The target was quinol monooxygenase YgiN from Actinomycetes.

Target sequence (residues named without a chain prefix): MTVDRGQWTLLEAQPGKGDVLAEFLRECHGLAASETGTVAWLALRLSETTFGLLATFQGEPARRVHLAGAIPAGIAHAAGELLAGEPDSRPVDILGAT

Starting antibody Fv (VH and VL, each numbered sequentially): VH: DVQLQESGPGLVKPSQSLSLTCSVTGYSITGGYFWNWIRQFPGNKLEWMGYIIFNGFTYYNPSLKNRVSITRDTSKNQFFLKLNSVTAEDTARYYCTRIDGDSSYWGQGTLVTVSA VL: DIVMTQSQKFMSTSVGDRVSITCKASQNSDSVVAWYQQKPGQSPKLLIYSDTLRATGVPDRFTGSGSGTDFTLTINNMKSEDLADYFCQQKNNKQITFGAGTKLELK

In silico complex, binder last:
């Protein structure tokens, strides 16, 4: 039962869309609770328009299920309206979690 | 505890539109996951038709050439299929589904026959 | 678009046999692969998800294997209740694609 996999995503909002993106990400957080393989899902606001997402998993199969899920799909569909560019998303190893 | 139930006419004439309703209990269609229409032809081939997700966005099978639309009524916890310009080749059992990563929920399916 | 090919439409088998059903994706992708069982008159039932993981309640005689483009559902110690149609499915956050199915029949 080791949380050892994660997904890090950077999102840049279009000018003036930071608050709208923040509210969208709060909606996504409400959905993450139903993802049984997703241990933590964090949405971070780094600036007015820059956001980070960290999702964590017990193993690679759970990470792949999340990537095929509704939260990434919702972000991809909203990108043209809300984001200045494509999400910058990458797998990460979780070196420690408490 | 999630249940899906298809309803709608079982017989549709060629060139008309097929319209079906999926009634969902036990989970909100705005609460996550993919809410799909999938059909099964005679001979058992399965074809995914499209989905609607929590924020109302839809994505459709490109092979249906824009004949398909999926809509919803969140106050009734229902989502809908419309398939335009049907032919006999659209005769199939139509399922509504919720597909998760680690589970899936299917209605019983409803047979739709396209015949003059 | 990803095509999922199940090259065997029918397979003859006997109770107690080890049966392997194959599925080939047209390209290596970021999607996950699932396997479904369908008995006459019933809706499809999920057996395997994320390539290799058994869904809740699925007996351990069902195993999924493979990666990339080549995937296999294996039934060890085949039982009469396992006679059914079996479908592979790929899913990503845009599309879902099914194989054409494989029907298991008694010899």

Nothing was measured: all structures and binding effects here were computed predictions.

Step 1 combined VH p.Thr30Ala and VH p.Gly101Ile in the starting design, the initial lead. The old residues had only grazed target Leu31 and Val65, respectively. The binder bearing these mutations was predicted to engage the target far less tightly than the current lead. No reliable pose emerged. A branched side chain may have crowded CDR-H3, although the two mutations could not be separated.

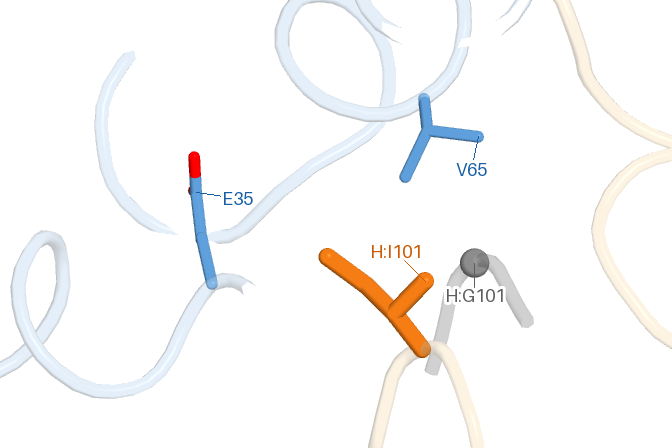
VH p.Gly101Ile near target Glu35 and Val65, with the old side chain gray, the new one orange and target residues blue. These views use one predicted model apiece and draw its polar contacts as dashes; the text counts only contacts that most of the models share.

Step 2 paired VH p.Thr58Tyr with VH p.Gly101Phe, at positions that had brushed His77 and Val65. When these were introduced, the modelled complex was much weaker. Again the binder found no dependable placement, consistent with limited room at VH position 101.

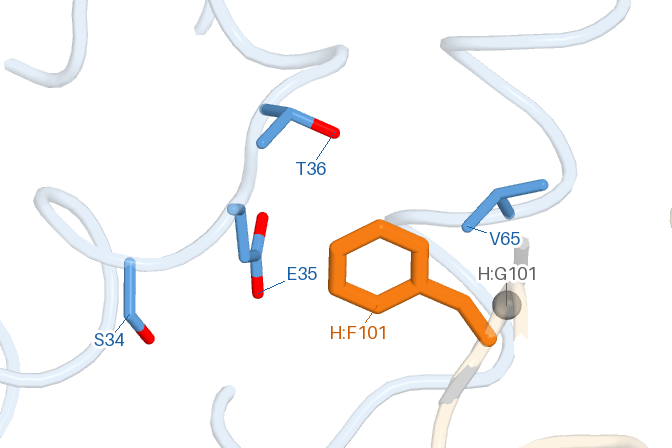
VH p.Gly101Phe near target Ser34, Glu35, Thr36 and Val65.

Step 3 tested VH p.Gly101Asp, beside Val65, with VL p.Asp51Gly, whose aspartate had formed a salt bridge with Arg64. Put simply, the pair was expected to make the binder stick far less tightly. VH Asp101 reached Val65, but the salt bridge vanished, and VL Tyr49 and VL Leu53 lost their hold on Val65 and Pro61. Leaving Arg64 without its charge partner plausibly contributed.

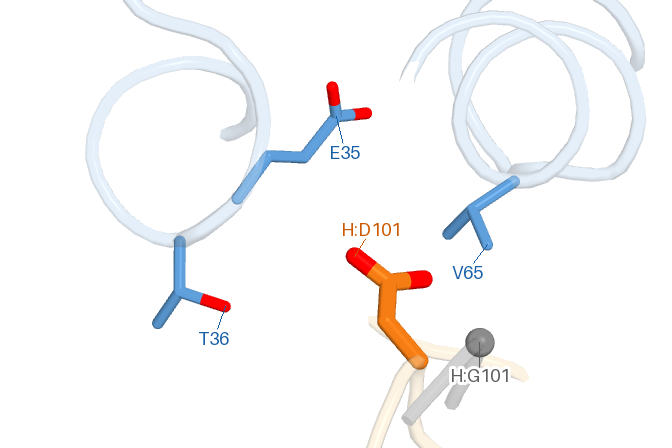
VH p.Gly101Asp near target Glu35, Thr36 and Val65.

Step 4 introduced VH p.Phe34His and VL p.Tyr49Ile. The phenylalanine had covered Ala68, Gly69, Ala70 and Ala73, and the framework tyrosine had rested on Val65. The variant was predicted to bind far less avidly than the current lead. VH His34 kept only Gly69 and Ala70, and VL Ile49 made no lasting contact. This nonpolar patch probably favored broad, hydrophobic rings.

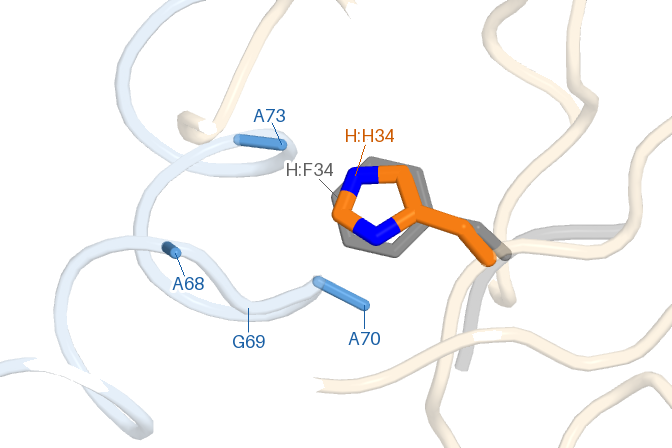
VH p.Phe34His near target Ala68, Gly69, Ala70 and Ala73.

Step 5 brought together VH p.Phe54Gln and VL p.Ser31Trp, p.Asp51Glu and p.Leu53Asp. VH Phe54 had lain against Phe24, Glu27, Leu31, Ala70 and Gly74. VL Ser31 had bonded to Arg64 through its backbone, VL Asp51 had supplied the salt bridge, and VL Leu53 had touched Pro61. This binder was computed to engage far less tightly. Both links to Arg64 survived, but VH Gln54 retained only Leu31 and VL Asp53 scarcely reached Pro61, suggesting that polar groups replaced the hydrophobic packing poorly.

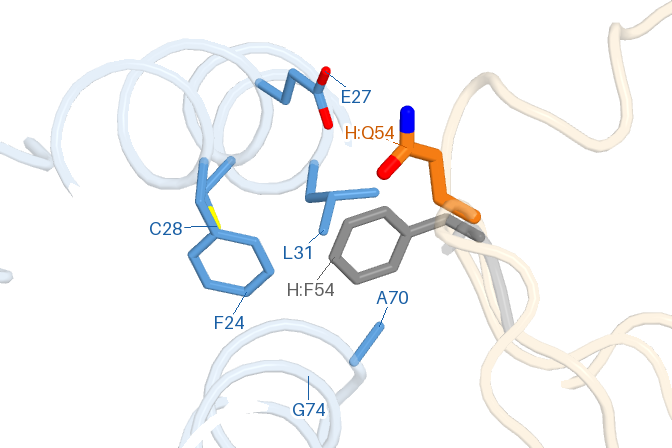
VH p.Phe54Gln near target Phe24, Glu27, Cys28, Leu31, Ala70 and Gly74.

Step 6 combined VH p.Tyr33Gly and VH p.Phe57Tyr. The tyrosine had touched Ser34 and hydrogen-bonded to its backbone, while the phenylalanine had packed against His77 and Ala78. With these mutations the predicted complex was tighter, and the variant became the current lead. VH Gly33 gave up Ser34, VH Tyr57 kept both its partners, and VH Phe54 added Cys28. Removing a bulky ring may have let the loops settle, but the contacts did not clearly explain the gain.

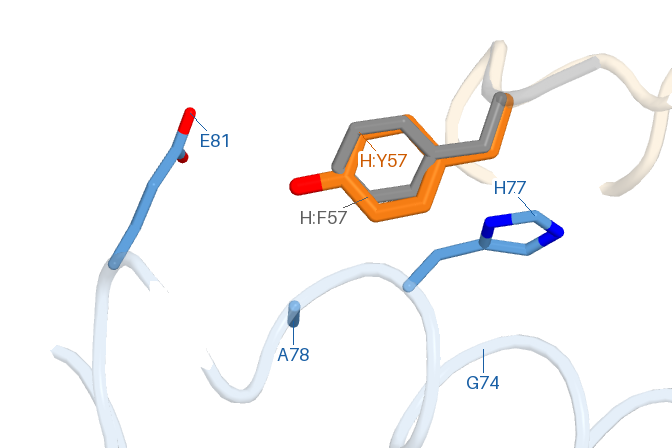
VH p.Phe57Tyr near target Gly74, His77, Ala78 and Glu81.

Step 7 paired VH p.Tyr59Phe with VL p.Ser50Ile. The tyrosine had leaned on His77, and the serine had touched Pro61 and bonded to its backbone. In the model, the pair made the binder stick less tightly. VL Ile50 packed on Pro61 and Val65 without that bond, VH Phe59 lost His77, and a hydrogen bond from VH Tyr51 to His77 disappeared. The added packing apparently did not repay the polar losses.

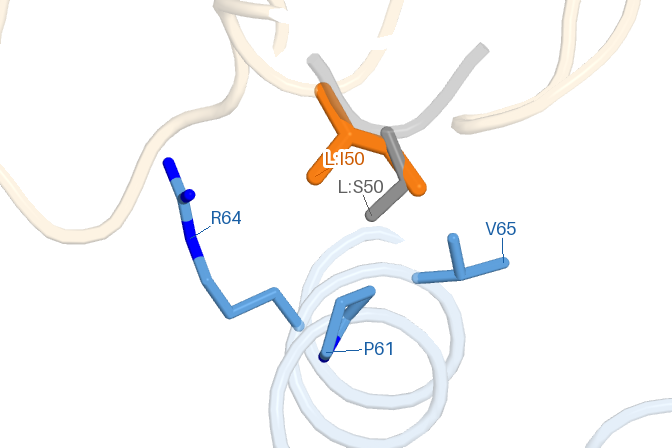
VL p.Ser50Ile near target Pro61, Arg64 and Val65.

Step 8 made VH p.Gly31Ile, p.Tyr57Phe, p.Tyr59Phe and p.Asp102Thr. The glycine had skimmed Leu31, both tyrosines had contacted His77, and the aspartate had hydrogen-bonded to Thr36. The variant was expected to bind far less avidly than the current lead. The new rings kept His77 and reached Gly74 and Ala73, but the bonds to Thr36 and His77 went, and VH Phe54 left Phe24 and Cys28. These losses probably outweighed the new contacts.

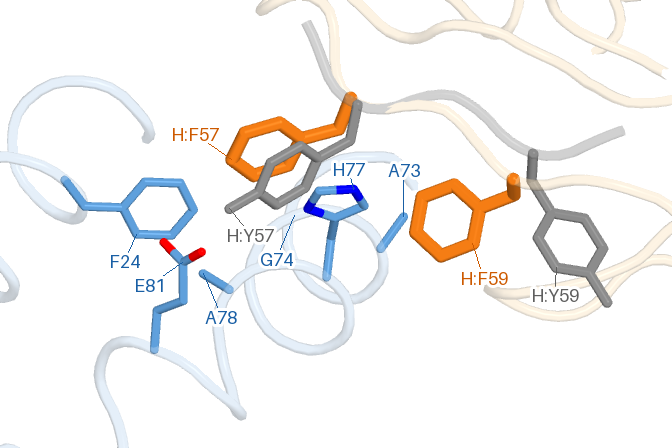
VH p.Tyr57Phe and p.Tyr59Phe near target Phe24, Ala73, Gly74, His77 and Ala78.

Step 9 tested VH p.Phe54Arg, p.Asn55Ala and p.Asp102Leu with VL p.Thr52Ile. VH Phe54 had filled the pocket around Phe24, Cys28 and Leu31, VH Asn55 had touched Phe24, and VH Asp102 had bonded to Thr36. VL Thr52 had no regular partner. The binder bearing all four was predicted to engage far less tightly. No credible pose remained, and placing a charge in that largely hydrophobic pocket was one likely cause.

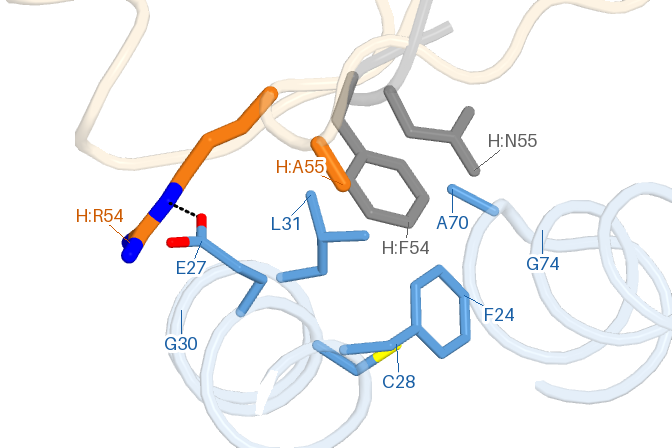
VH p.Phe54Arg and p.Asn55Ala near target Phe24, Glu27, Cys28 and Leu31.

Step 10 introduced VH p.Gly33Asn and VH p.Tyr57Thr. The glycine had grazed Ala70, and the tyrosine had spanned His77 and Ala78. The resulting complex was modelled as weaker. VH Asn33 found no partner, VH Thr57 reached only His77, and the VH Tyr51 bond was lost. Threonine was probably too short to cover this stretch of helix.

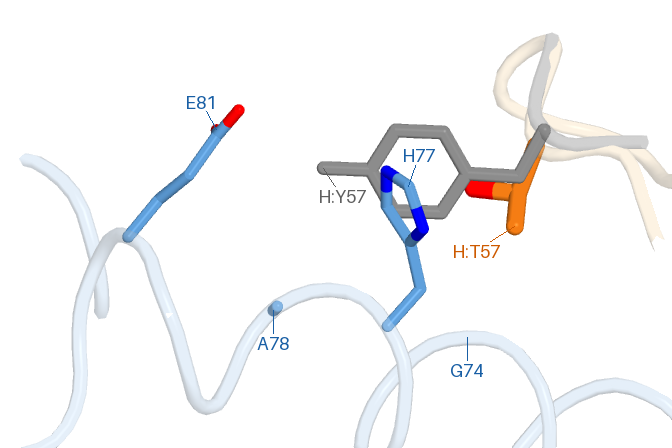
VH p.Tyr57Thr near target Gly74, His77, Ala78 and Glu81.

Step 11 combined VH p.Tyr51Thr and VH p.Asp100Tyr. The tyrosine had hydrogen-bonded to His77, while the aspartate had hardly met Ser34. Put simply, the pair was predicted to make the binder stick far less tightly. The pose became uncertain, perhaps because threonine could not reach His77 or the new ring crowded CDR-H3.

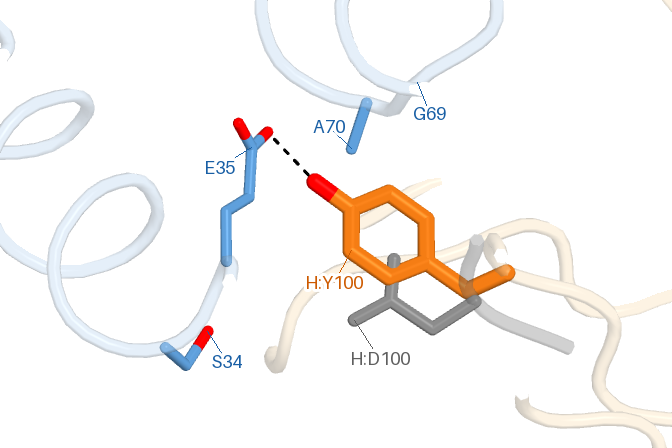
VH p.Asp100Tyr near target Ser34, Glu35, Gly69 and Ala70.

Step 12 paired VL p.Ser31Gly with VL p.Leu53Val, at the backbone bond to Arg64 and the contact with Pro61. The variant was computed to bind more avidly and became the current lead. Both interactions persisted, while VH Asp102 gained Val65 and VH Asn55 loosened from Phe24. Smaller side chains may have eased the fit, though the contacts gave no clear explanation.

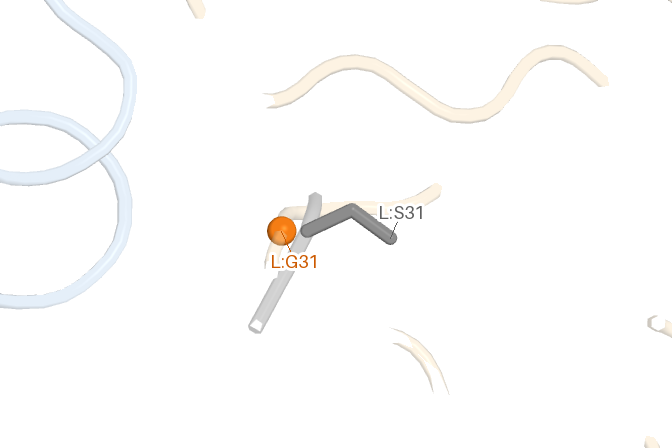
VL p.Ser31Gly, with no target residue close enough to be drawn.

Step 13 made VH p.Phe34Thr, p.Phe54Val and p.Tyr57Lys with VL p.Asp51Tyr. The three old rings had covered the Gly69 patch, the Phe24 pocket and His77, and the aspartate had paired with Arg64. This binder was expected to engage far less tightly than the current lead. It had no trustworthy pose, presumably because several anchors went at once.

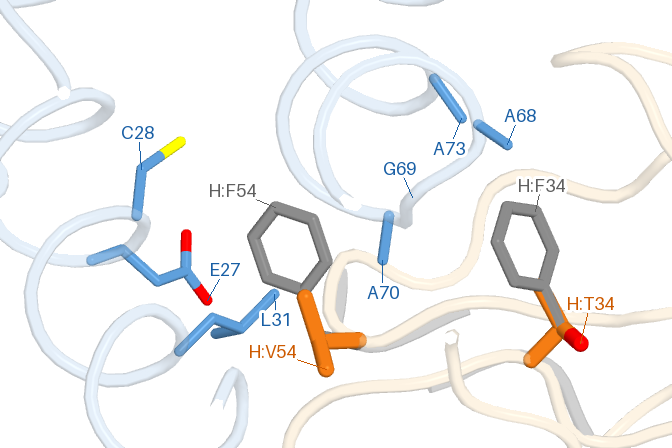
VH p.Phe54Val and p.Phe34Thr, overlaid on the earlier design's pose, near target Cys28, Leu31, Gly69, Ala70 and Ala73.

Step 14 tested VH p.Tyr59Phe with VL p.Gly31Ile, p.Ser50Pro and p.Lys91Arg. VH Tyr59 had touched His77, VL Gly31 had bonded to Arg64, and VL Ser50 and VL Lys91 had bonded to the backbones of Pro61 and Ala68. When these were introduced, the predicted complex was weaker. The Arg64 bond held, but VL Pro50 merely packed on Pro61 and Val65, VL Arg91 barely reached Ala68, and both VH Phe59 and VH Tyr51 let go of His77. As in step 7, lost hydrogen bonds offered a plausible reason.

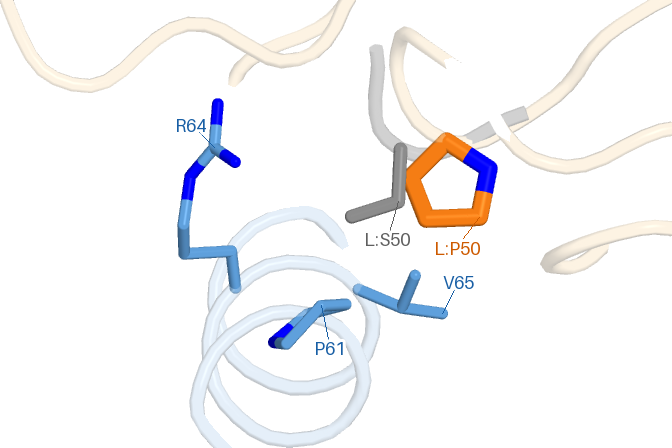
VL p.Ser50Pro near target Pro61, Arg64 and Val65.

Step 15 combined VH p.Asn55Gln with VL p.Ser29Asp, p.Val32Ile and p.Lys91Met. VH Asn55 had brushed Phe24 and Glu27, VL Ser29 had no partner, VL Val32 had packed on Arg64, and VL Lys91 had bonded to Ala68. In the model, these mutations made the binder stick more tightly, and they were kept. VH Gln55 packed on Phe24 and Glu27 and hydrogen-bonded to the latter, while VL Ile32 spread over Arg64, Val65 and Ala68. VL Asp29 stayed unengaged and VL Met91 lost the Ala68 bond. Slightly longer side chains at VH 55 and VL 32 probably closed gaps, though neither was tested alone.

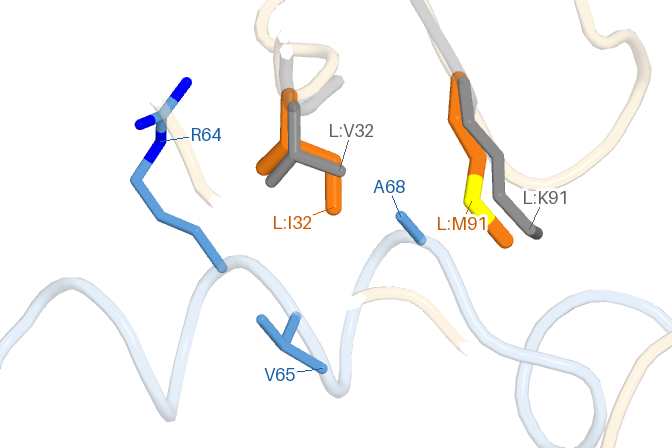
VL p.Val32Ile and p.Lys91Met near target Arg64, Val65 and Ala68.

The best design carried the mutations of steps 6, 12 and 15. It was predicted to bind far better than the start, with a confidently modelled interface.

Final sequence: VH: DVQLQESGPGLVKPSQSLSLTCSVTGYSITGGGFWNWIRQFPGNKLEWMGYIIFQGYTYYNPSLKNRVSITRDTSKNQFFLKLNSVTAEDTARYYCTRIDGDSSYWGQGTLVTVSA VL: DIVMTQSQKFMSTSVGDRVSITCKASQNDDGIVAWYQQKPGQSPKLLIYSDTVRATGVPDRFTGSGSGTDFTLTINNMKSEDLADYFCQQMNNKQITFGAGTKLELK

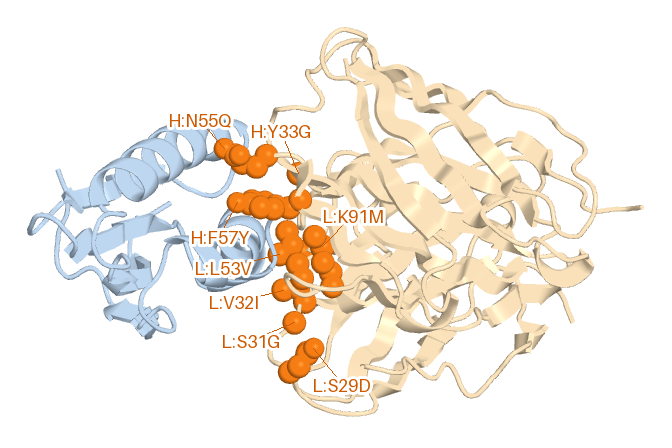
The final complex, with the target pale blue, the binder pale orange and side chains that differ from the start as orange spheres.

For this mostly helical site, the predictions favored aromatic cover: VH Phe54 in the pocket of Phe24, Cys28 and Leu31, VH Phe34 over Ala68 to Ala73, VH Tyr57 and VH Tyr59 along His77, and VL Tyr49 on Val65. They also favored well-placed polar partners: VL Asp51 for Arg64, VL Ser50 for the Pro61 backbone, VH Tyr51 for His77 and VH Gln55 for Glu27. Aliphatic residues suited VL 32 and VL 53, and glycine suited VH 33 and VL 31, the latter bonding through its backbone.

The predictions disfavored replacing the aromatic anchors with small or polar residues, removing the acid facing Arg64, trading the hydroxyls at VL 50 and VH 59 for nonpolar groups, and enlarging VH Gly101. Because every step changed several residues, each position's preference remained an inference.